Interviewer: The target is a DUF424 domain-containing protein.
Target sequence: MWSLRCQTSNKTYLGNFMEVHIKIYETPGDVLIAVCDEDILGKKFFFNDVIFEVKESFYKGERKNLEEIKPILERATILNLVGVETVKKCIEWGFIKKNNVIKVGKTVHARRRNRLFLLIKT
Starting binder, a minibinder: DEEAKLQYIINELEKVGGKSAYEVVPLPDGKVKVFFDDGSVMIADADKSPKKAVEQIKKEILKKQ

Co-folded model of the target and the binder:
Amino acid sequence: MWSLRCQTSNKTYLGNFMEVHIKIYETPGDVLIAVCDEDILGKKFFFNDVIFEVKESFYKGERKNLEEIKPILERATILNLVGVETVKKCIEWGFIKKNNVIKVGKTVHARRRNRLFLLIKT
Amino acid sequence: DEEAKLQYIINELEKVGGKSAYEVVPLPDGKVKVFFDDGSVMIADADKSPKKAVEQIKKEILKKQ
Repeated sequence: MWSLRCQTSNKTYLGNFMEVHIKIYETPGDVLIAVCDEDILGKKFFFNDVIFEVKESFYKGERKNLEEIKPILERATILNLVGVETVKKCIEWGFIKKNNVIKVGKTVHARRRNRLFLLIKT
Repeated sequence: DEEAKLQYIINELEKVGGKSAYEVVPLPDGKVKVFFDDGSVMIADADKSPKKAVEQIKKEILKKQ
């Protein structure tokens, strides 16, 4: 009866109700998966002398709960992640390392490129 | 620094010949692999500067119309 309202006030503790956008780009030789936190879609952040925009044309995809996307991300040969919650979970899951994370204004961005060693292995 | 260079390339390749870059992957020997929203992929030489890589890509896209 109370639980839903308490969850909205405690986002930082529970993370489990965070929605993300996930979008898959399949090209010859690569599967790129872009993920961004829902609350930053379309926003612009400053990164050195460069604007980082969370462009809807690139990041707006299927809306999913953050906890649901782990098996989907396993397909990626390239990960492009933006958002504090998305990046935190991907570090916990081992998809990216802390030293691959950059700060862009009040959010974070991380990329993993060409890290798939499963070209051919048995 | 490195990520800023790659983001600069993405930003400069917006709506060039009807397509926009969304990802840049560094390759050996100072090259970059650029992914576009129309599904195309281009490789350019960025060892001298990211500006020259952008110019090369723009020339190639516009040459094909």
Structures and outcomes alike are computed, not measured: each change in binding reflects how a structure prediction model scores that variant's interface. Trial 1 is Glu3Gly/Val25Ala in the binder. Any predicted binding benefit from it?

Designer: None. The pair is a predicted liability, and the starting design stays the reference. There, Glu3 on the binder's first helix lies against the target's Phe47 and Ile102 and forms salt bridges with its Arg111 and Arg113. Val25, on the first strand, rests on Arg113. With both trimmed, the model can't settle on a binding pose. Glycine has no side chain to offer those arginines, which may contribute, but the trial doesn't separate the two substitutions.

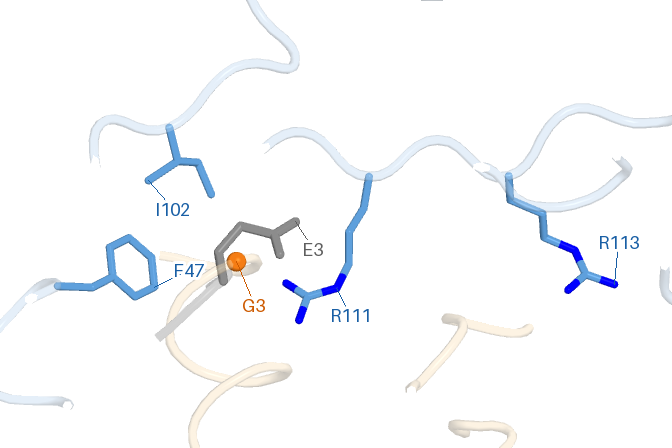
Glu3Gly, with the old side chain in gray, the new one in orange and the target's Phe47, Ile102, Arg111 and Arg113 in blue. Here and below, any dashes link polar atoms that lie close in one sampled model; the text counts only contacts that most of the models share.

Interviewer: Trial 2 is Tyr22Val/Glu23Asp, neighbors on the first strand. If you can, please tell me: does the binder become less sticky toward the target?

Designer: No, about equally sticky by prediction, so the reference stands. Tyr22 touches the target's Tyr25, Leu32 and Phe58; the smaller valine keeps only Phe58. Asp23 holds its salt bridge with Arg111 and its hydrogen bond to Asn80, but loses the salt bridge with Arg113. Elsewhere, binder Glu3 gains a hydrogen bond to the target's His109. Gains and losses may roughly cancel.

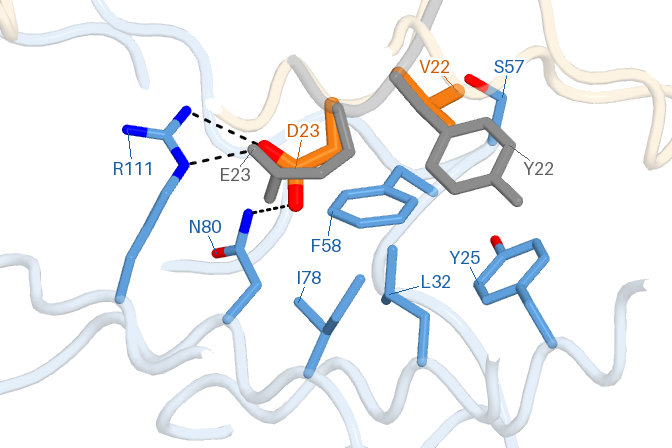
Tyr22Val and Glu23Asp beside target residues including Tyr25, Leu32, Phe58, Asn80 and Arg111.

Interviewer: Trial 3 is Ala4Val/Leu6His, both on the first helix. Describe the predicted binding consequence.

Designer: Improvement, a plain one, and both substitutions carry forward into a new reference. Ala4 touches only the target's Phe47, while Val4 also reaches Asn48 and Val50. Leu6 merely grazes Arg111 and Arg113; His6 hydrogen-bonds to Arg113. A likely reading is that a larger nonpolar side chain suits the greasy patch and a polar one suits the arginines, though the two arrive together.

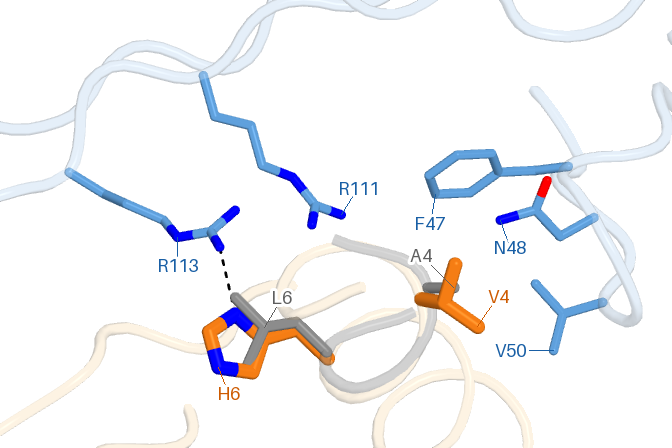
Ala4Val and Leu6His near the target's Phe47, Asn48, Val50, Arg111 and Arg113.

Interviewer: Trial 4 puts Glu23Asp on this new reference, with Asp37Glu in a loop. Any predicted binding benefit?

Designer: None; binding is predicted to be worse, and neither is kept. In the reference, Glu23 pairs with the target's Arg111 and Arg113, hydrogen-bonds to Asn80 and touches Leu32. Asp37 has no lasting contact with the target. The variant yields no pose the model trusts, so its contacts can't explain the drop. Aspartate's shorter reach is one possible factor.

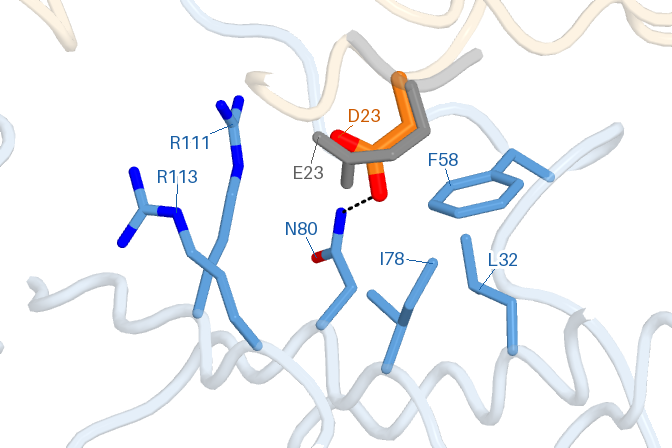
Glu23Asp beside the target's Leu32, Asn80, Arg111 and Arg113, among others.

Interviewer: Trial 5 is Asp1Ser/Glu23Asp. Does this one make the binder less sticky?

Designer: Yes, less sticky by prediction, so the reference holds. Asp1, in the loop at the start of the chain, has no settled contact with the target, whereas Glu23 has the salt bridges just described. Once more no trustworthy pose emerges. The shorter acid at position 23 is a candidate cause, but this pair alone can't prove it.

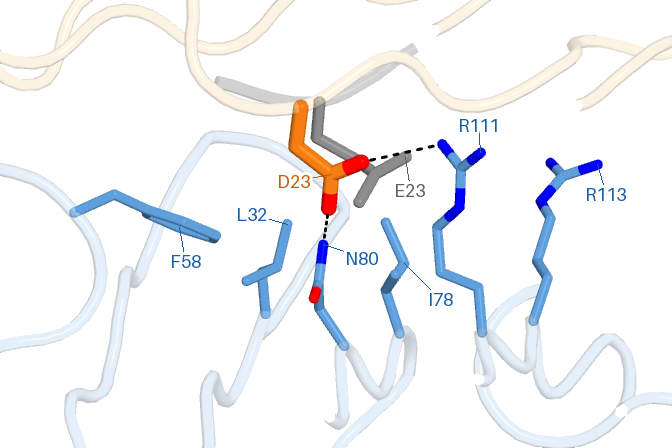
Glu23Asp, with the target's Leu32, Phe58, Ile78, Asn80, Arg111 and Arg113 drawn.

Interviewer: Trial 6 is Asp1Ser by itself. The predicted consequence?

Designer: None. The result is about level, so the reference doesn't change. Neither the aspartate nor the serine makes a steady contact with the target, and swapping one for the other removes a charge that seems to do little in this pose.

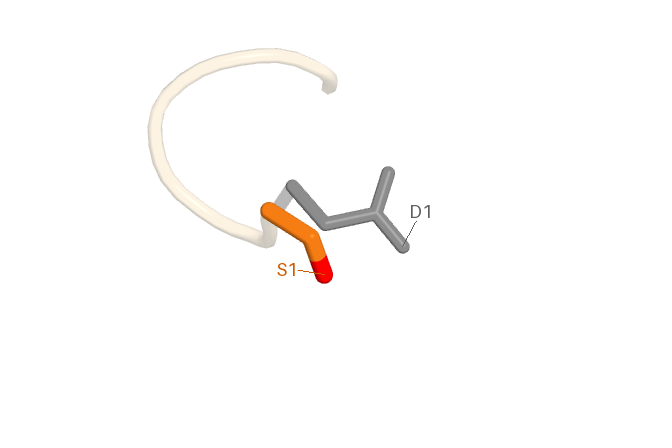
Asp1Ser, with no target residue close enough to be drawn.

Interviewer: Trial 7 is His6Tyr/Tyr22Phe. Any binding benefit?

Designer: No predicted benefit, no predicted harm; the reference stays. Tyr6 gives up the hydrogen bond His6 makes to the target's Arg113 and only skims Arg111. Phe22 keeps all of Tyr22's contacts, with the target's Tyr25, Leu32 and Phe58. In this pose Tyr22 makes no hydrogen bond to the target, so losing its hydroxyl plausibly costs little.

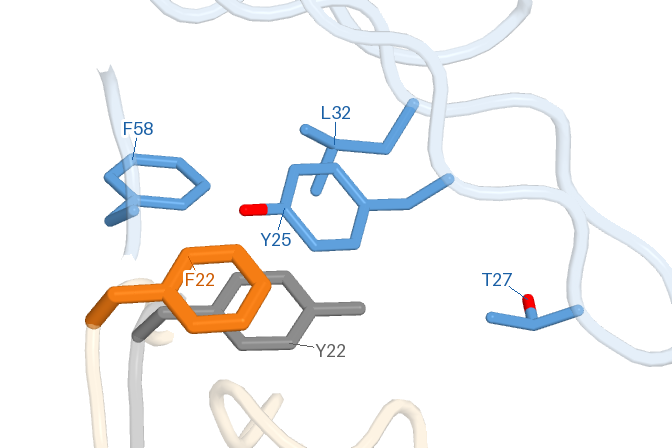
Tyr22Phe beside the target's Tyr25, Thr27, Leu32 and Phe58.

Interviewer: Trial 8 is Glu23Asp alone. If you can tell me, does the binder become less sticky?

Designer: Yes, plainly less sticky in the prediction, and Glu23 stays in the reference. This isolates the substitution: in this context, aspartate is enough to lower the ranking and leave the model without a settled pose. The charge is unchanged, so the shorter side chain, less able to reach Arg111 and Arg113 on the target, is the likely reason.

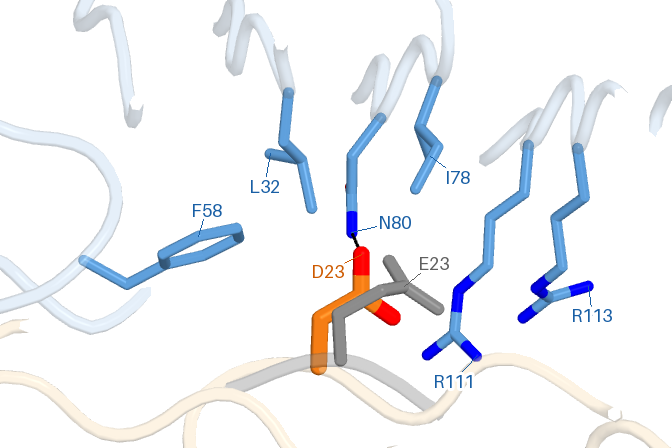
Glu23Asp on its own, near target residues including Asn80, Arg111 and Arg113.

Interviewer: Trial 9 is Asn11Ile/Glu14Lys/Leu27Phe. A verdict on the predicted consequence?

Designer: Decline, and none of the three is kept. On the first helix, Asn11's side chain hydrogen-bonds to the backbone of the target's Ile51. In the loop after it, Glu14 forms a salt bridge with the target's Lys55. Leu27, on the first strand, makes no steady contact. Isoleucine can't make that hydrogen bond, and a lysine would face another lysine. Either could hurt, but the trial can't apportion blame.

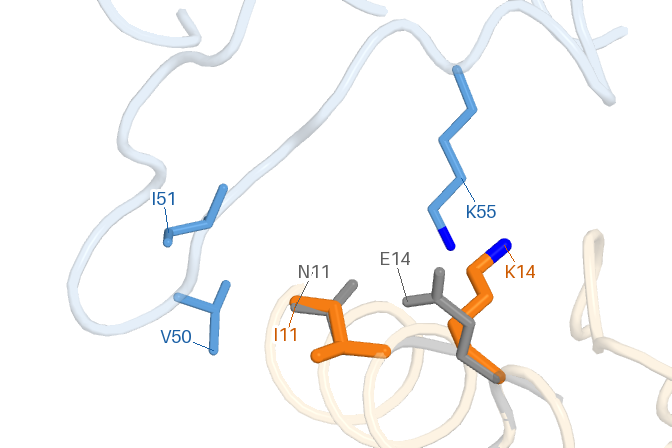
Asn11Ile and Glu14Lys laid onto the earlier design's pose, with the target's Val50, Ile51 and Lys55.

Interviewer: Trial 10 is Glu3Lys/Val25Pro. Any predicted benefit there?

Designer: None. It's a large predicted liability, so the reference remains. Glu3 still pairs with the target's Arg111 and Arg113, and Val25 still rests on Arg113. Lys3 would bring positive charge toward those arginines, which probably repels. Proline in a strand may add trouble of its own, and the two effects aren't separated.

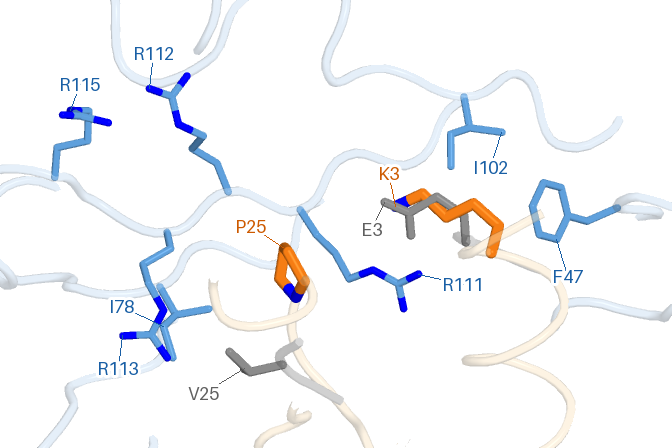
Glu3Lys and Val25Pro beside target residues including Phe47, Ile102, Arg111 and Arg113.

Interviewer: Trial 11 is Asn11Met/Phe35Lys, on the first helix and second strand. Less sticky, or not?

Designer: Less sticky, and by a wide margin in the prediction; the reference keeps both original residues. Asn11 holds the backbone of the target's Ile51, and Phe35 lies against Thr27, Asp30 and Ile78. Methionine's side chain can't replace that hydrogen bond, and lysine lacks the aromatic ring. Which loss matters more is unknown.

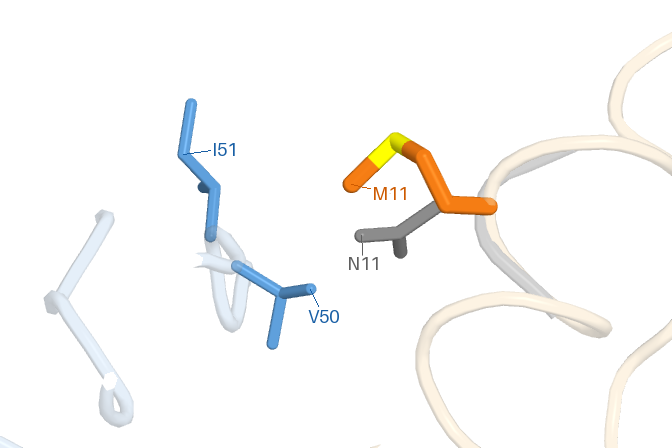
Asn11Met laid onto the earlier design's pose, with the target's Val50 and Ile51.

Interviewer: Trial 12 is Glu3Leu/Glu14Asp/Leu27Val. In one word?

Designer: Decline, a plain one by prediction, with nothing carried forward. Leu3 still touches the target's Ile102 but loses Phe47 and both arginine salt bridges. Asp14 keeps the salt bridge with Lys55, and position 27 stays out of contact. Binder residues His6 and Val24 also lose their hydrogen bonds to Arg113. Losing the negative charge at position 3 fits the drop best, though it isn't tested alone.

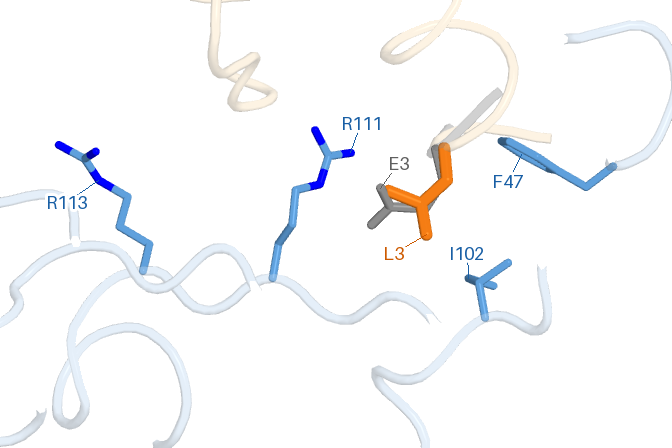
Glu3Leu near the target's Phe47, Ile102, Arg111 and Arg113.

Interviewer: Trial 13 is Lys33Asp alone, on the second strand. Any binding benefit?

Designer: Yes, a large predicted benefit, and Asp33 joins the reference. Lys33 forms a salt bridge with the target's Asp30 but also sits near Arg115, another positive charge. Asp33 makes no steady contact, yet the pose shifts: binder Asp1 now meets Phe47, Val4 reaches Phe52 and His6 bonds to Arg111 instead of Arg113. Relief from the repulsion at Arg115 is a plausible cause.

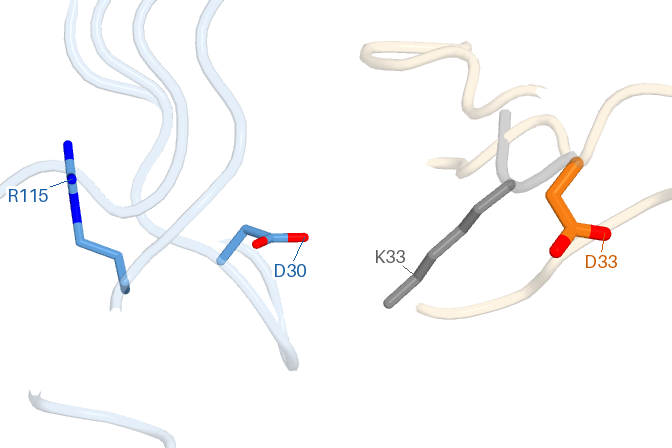
Lys33Asp beside the target's Asp30 and Arg115.

Interviewer: Trial 14 is Tyr22Leu on that reference. Does the binder become less sticky?

Designer: Yes, it's predicted to be less sticky, so tyrosine stays. In the shifted pose, Tyr22 hydrogen-bonds to the target's Thr27 and Asp30 and also touches Leu32 and Ile78. Leu22 touches only Tyr25. Leucine has neither a hydroxyl nor a ring, which likely explains the loss.

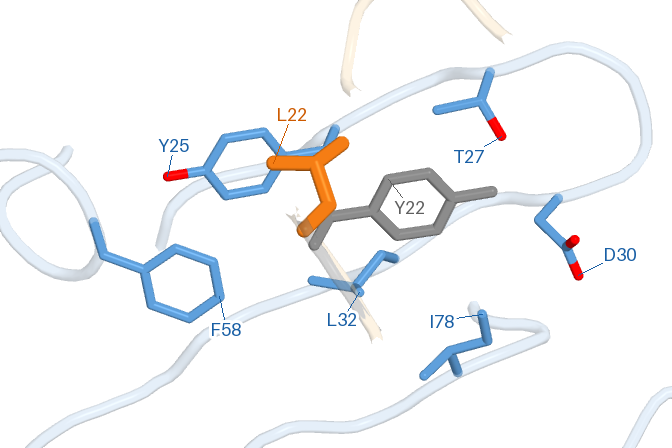
Tyr22Leu among target residues including Tyr25, Thr27, Asp30, Leu32 and Ile78.

Interviewer: Trial 15 is Glu23Arg. The predicted consequence?

Designer: Decline, a large one, and the reference keeps Glu23. That residue pairs with the target's Arg111 and touches Ile78. Arg23 finds a salt bridge with Asp30 but sits close to Arg113, like charge against like. Binder Glu3 also loses its salt bridge with Arg111. Reversing the charge beside these arginines is the likely problem.

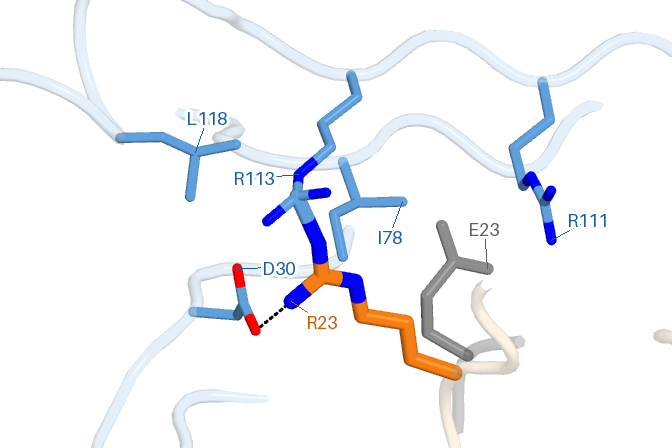
Glu23Arg near the target's Asp30, Ile78, Arg111 and Arg113.

Interviewer: Trial 16 is Asp1Ser/Glu23Asp/Asp37Glu. Any benefit from the three together?

Designer: Yes, a plain predicted benefit, and all three enter the reference. Ser1 keeps the target's Phe47 and adds Ile102. Asp23 pairs with both Arg111 and Arg113, where Glu23 pairs with Arg111 only. Glu37 touches Tyr25, where Asp37 only brushes Thr27 and Pro28. Glu23Asp hurts before Lys33Asp shifts the pose, so its value seems to depend on context, and the credit here is shared.

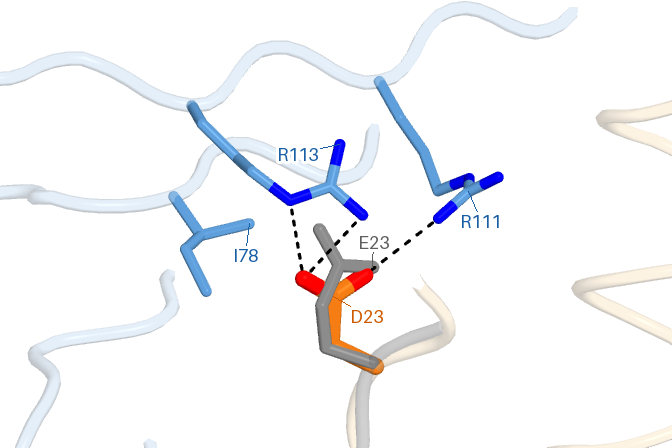
Glu23Asp beside the target's Ile78, Arg111 and Arg113.

Interviewer: Trial 17 is Glu3Ala/Asp38Glu. Does it leave the binder less sticky?

Designer: Yes, far less sticky by prediction; neither is kept. Glu3 touches the target's Ile102 here, while Ala3 meets Phe47 and Asn48 in a shifted pose. Position 38 has only glancing contact either way. Binder residues Ser1, Val4 and Val25 lose their holds on Phe47, Val50 and Arg113 respectively. Losing Glu3's size and charge may unsettle the helix, but the pair isn't separated.

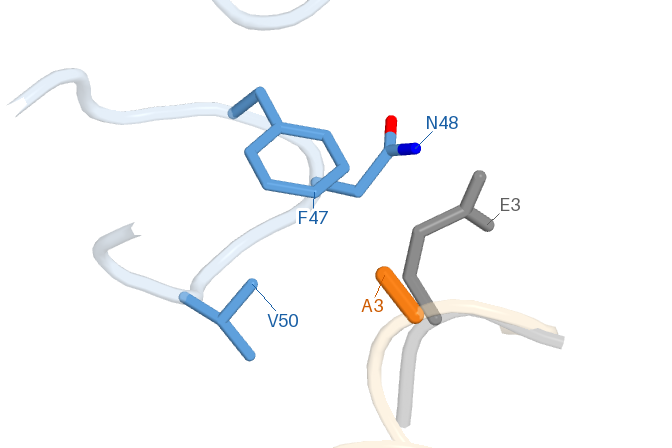
Glu3Ala, with the old binder laid onto the new pose and the target's Phe47, Asn48 and Val50 drawn.

Interviewer: Trial 18 is Glu3Met/Val4Ala. One word?

Designer: Decline, again a large predicted one, so the reference stands. Val4 packs against the target's Phe47, Val50 and Phe52; Ala4 has no steady contact at all. Met3 swaps Ile102 for Phe47, and the whole pose differs. Alanine is probably too small to fill that greasy patch, though Met3 may share the blame.

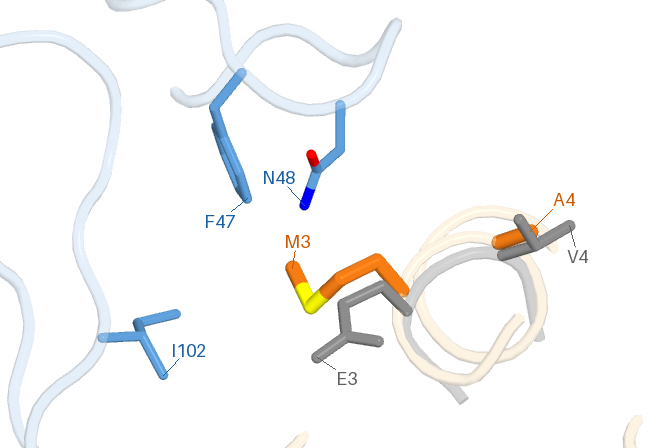
Glu3Met and Val4Ala, with the old binder laid onto the new pose and the target's Phe47, Asn48 and Ile102 drawn.

Interviewer: Trial 19 is Val25Thr/Pro26Ser, side by side on the first strand. Any binding benefit?

Designer: Yes, a plain predicted benefit, and both are carried forward. Yet Thr25 touches the target's Arg113 just as Val25 does, and position 26 has no steady contact before or after. The contacts don't explain the gain.

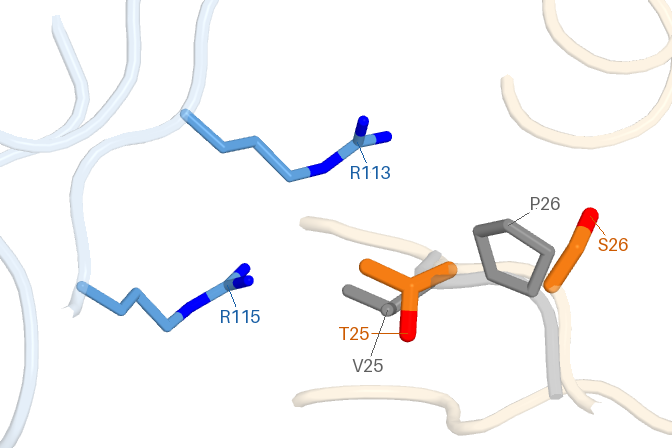
Val25Thr and Pro26Ser near the target's Arg113 and Arg115.

Interviewer: Which design is the overall best, then?

Designer: The one from trial 19, predicted to bind far better than the start. It carries Asp1Ser, Ala4Val, Leu6His, Glu23Asp, Val25Thr, Pro26Ser, Lys33Asp and Asp37Glu.
Final binder: SEEVKHQYIINELEKVGGKSAYDVTSLPDGKVDVFFEDGSVMIADADKSPKKAVEQIKKEILKKQ

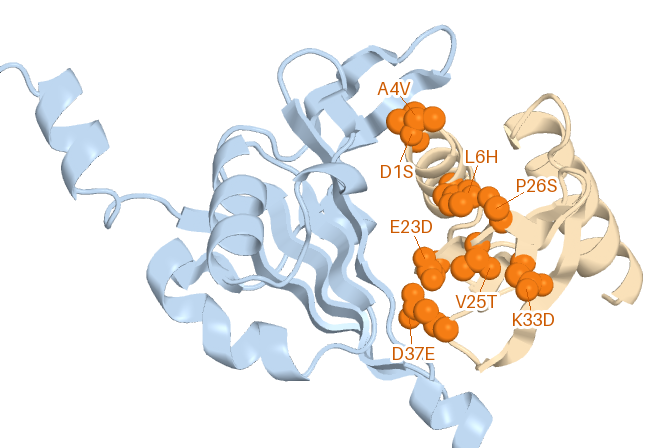
The whole final complex, with the target in pale blue, the binder in pale orange and the side chains that differ from the start as orange spheres.

Interviewer: What does this target want from a binder?

Designer: The predictions favor negative charge facing the target's Arg111, Arg113 and Arg115. Position 23 needs an acid: arginine there does badly on its own, and whether glutamate or aspartate is better depends on the pose. At position 33, avoid lysine; aspartate alone brings a large predicted gain. Glutamate at position 3 looks worth keeping, since every trial replacing it falls, though always alongside another substitution.

Position 4 favors valine over alanine against Phe47, Val50 and Phe52, and position 6 suits histidine near the arginines; both lessons come from combined trials. Tyrosine at 22 matters most once it hydrogen-bonds to Thr27 and Asp30. Before that, phenylalanine or valine passes in combination. Asn11 and Glu14 hold the target's backbone and Lys55; greasy residues at 11, or a lysine at 14, appear only in combinations that fail. Threonine at 25 with serine at 26 is favored, for reasons the contacts don't show.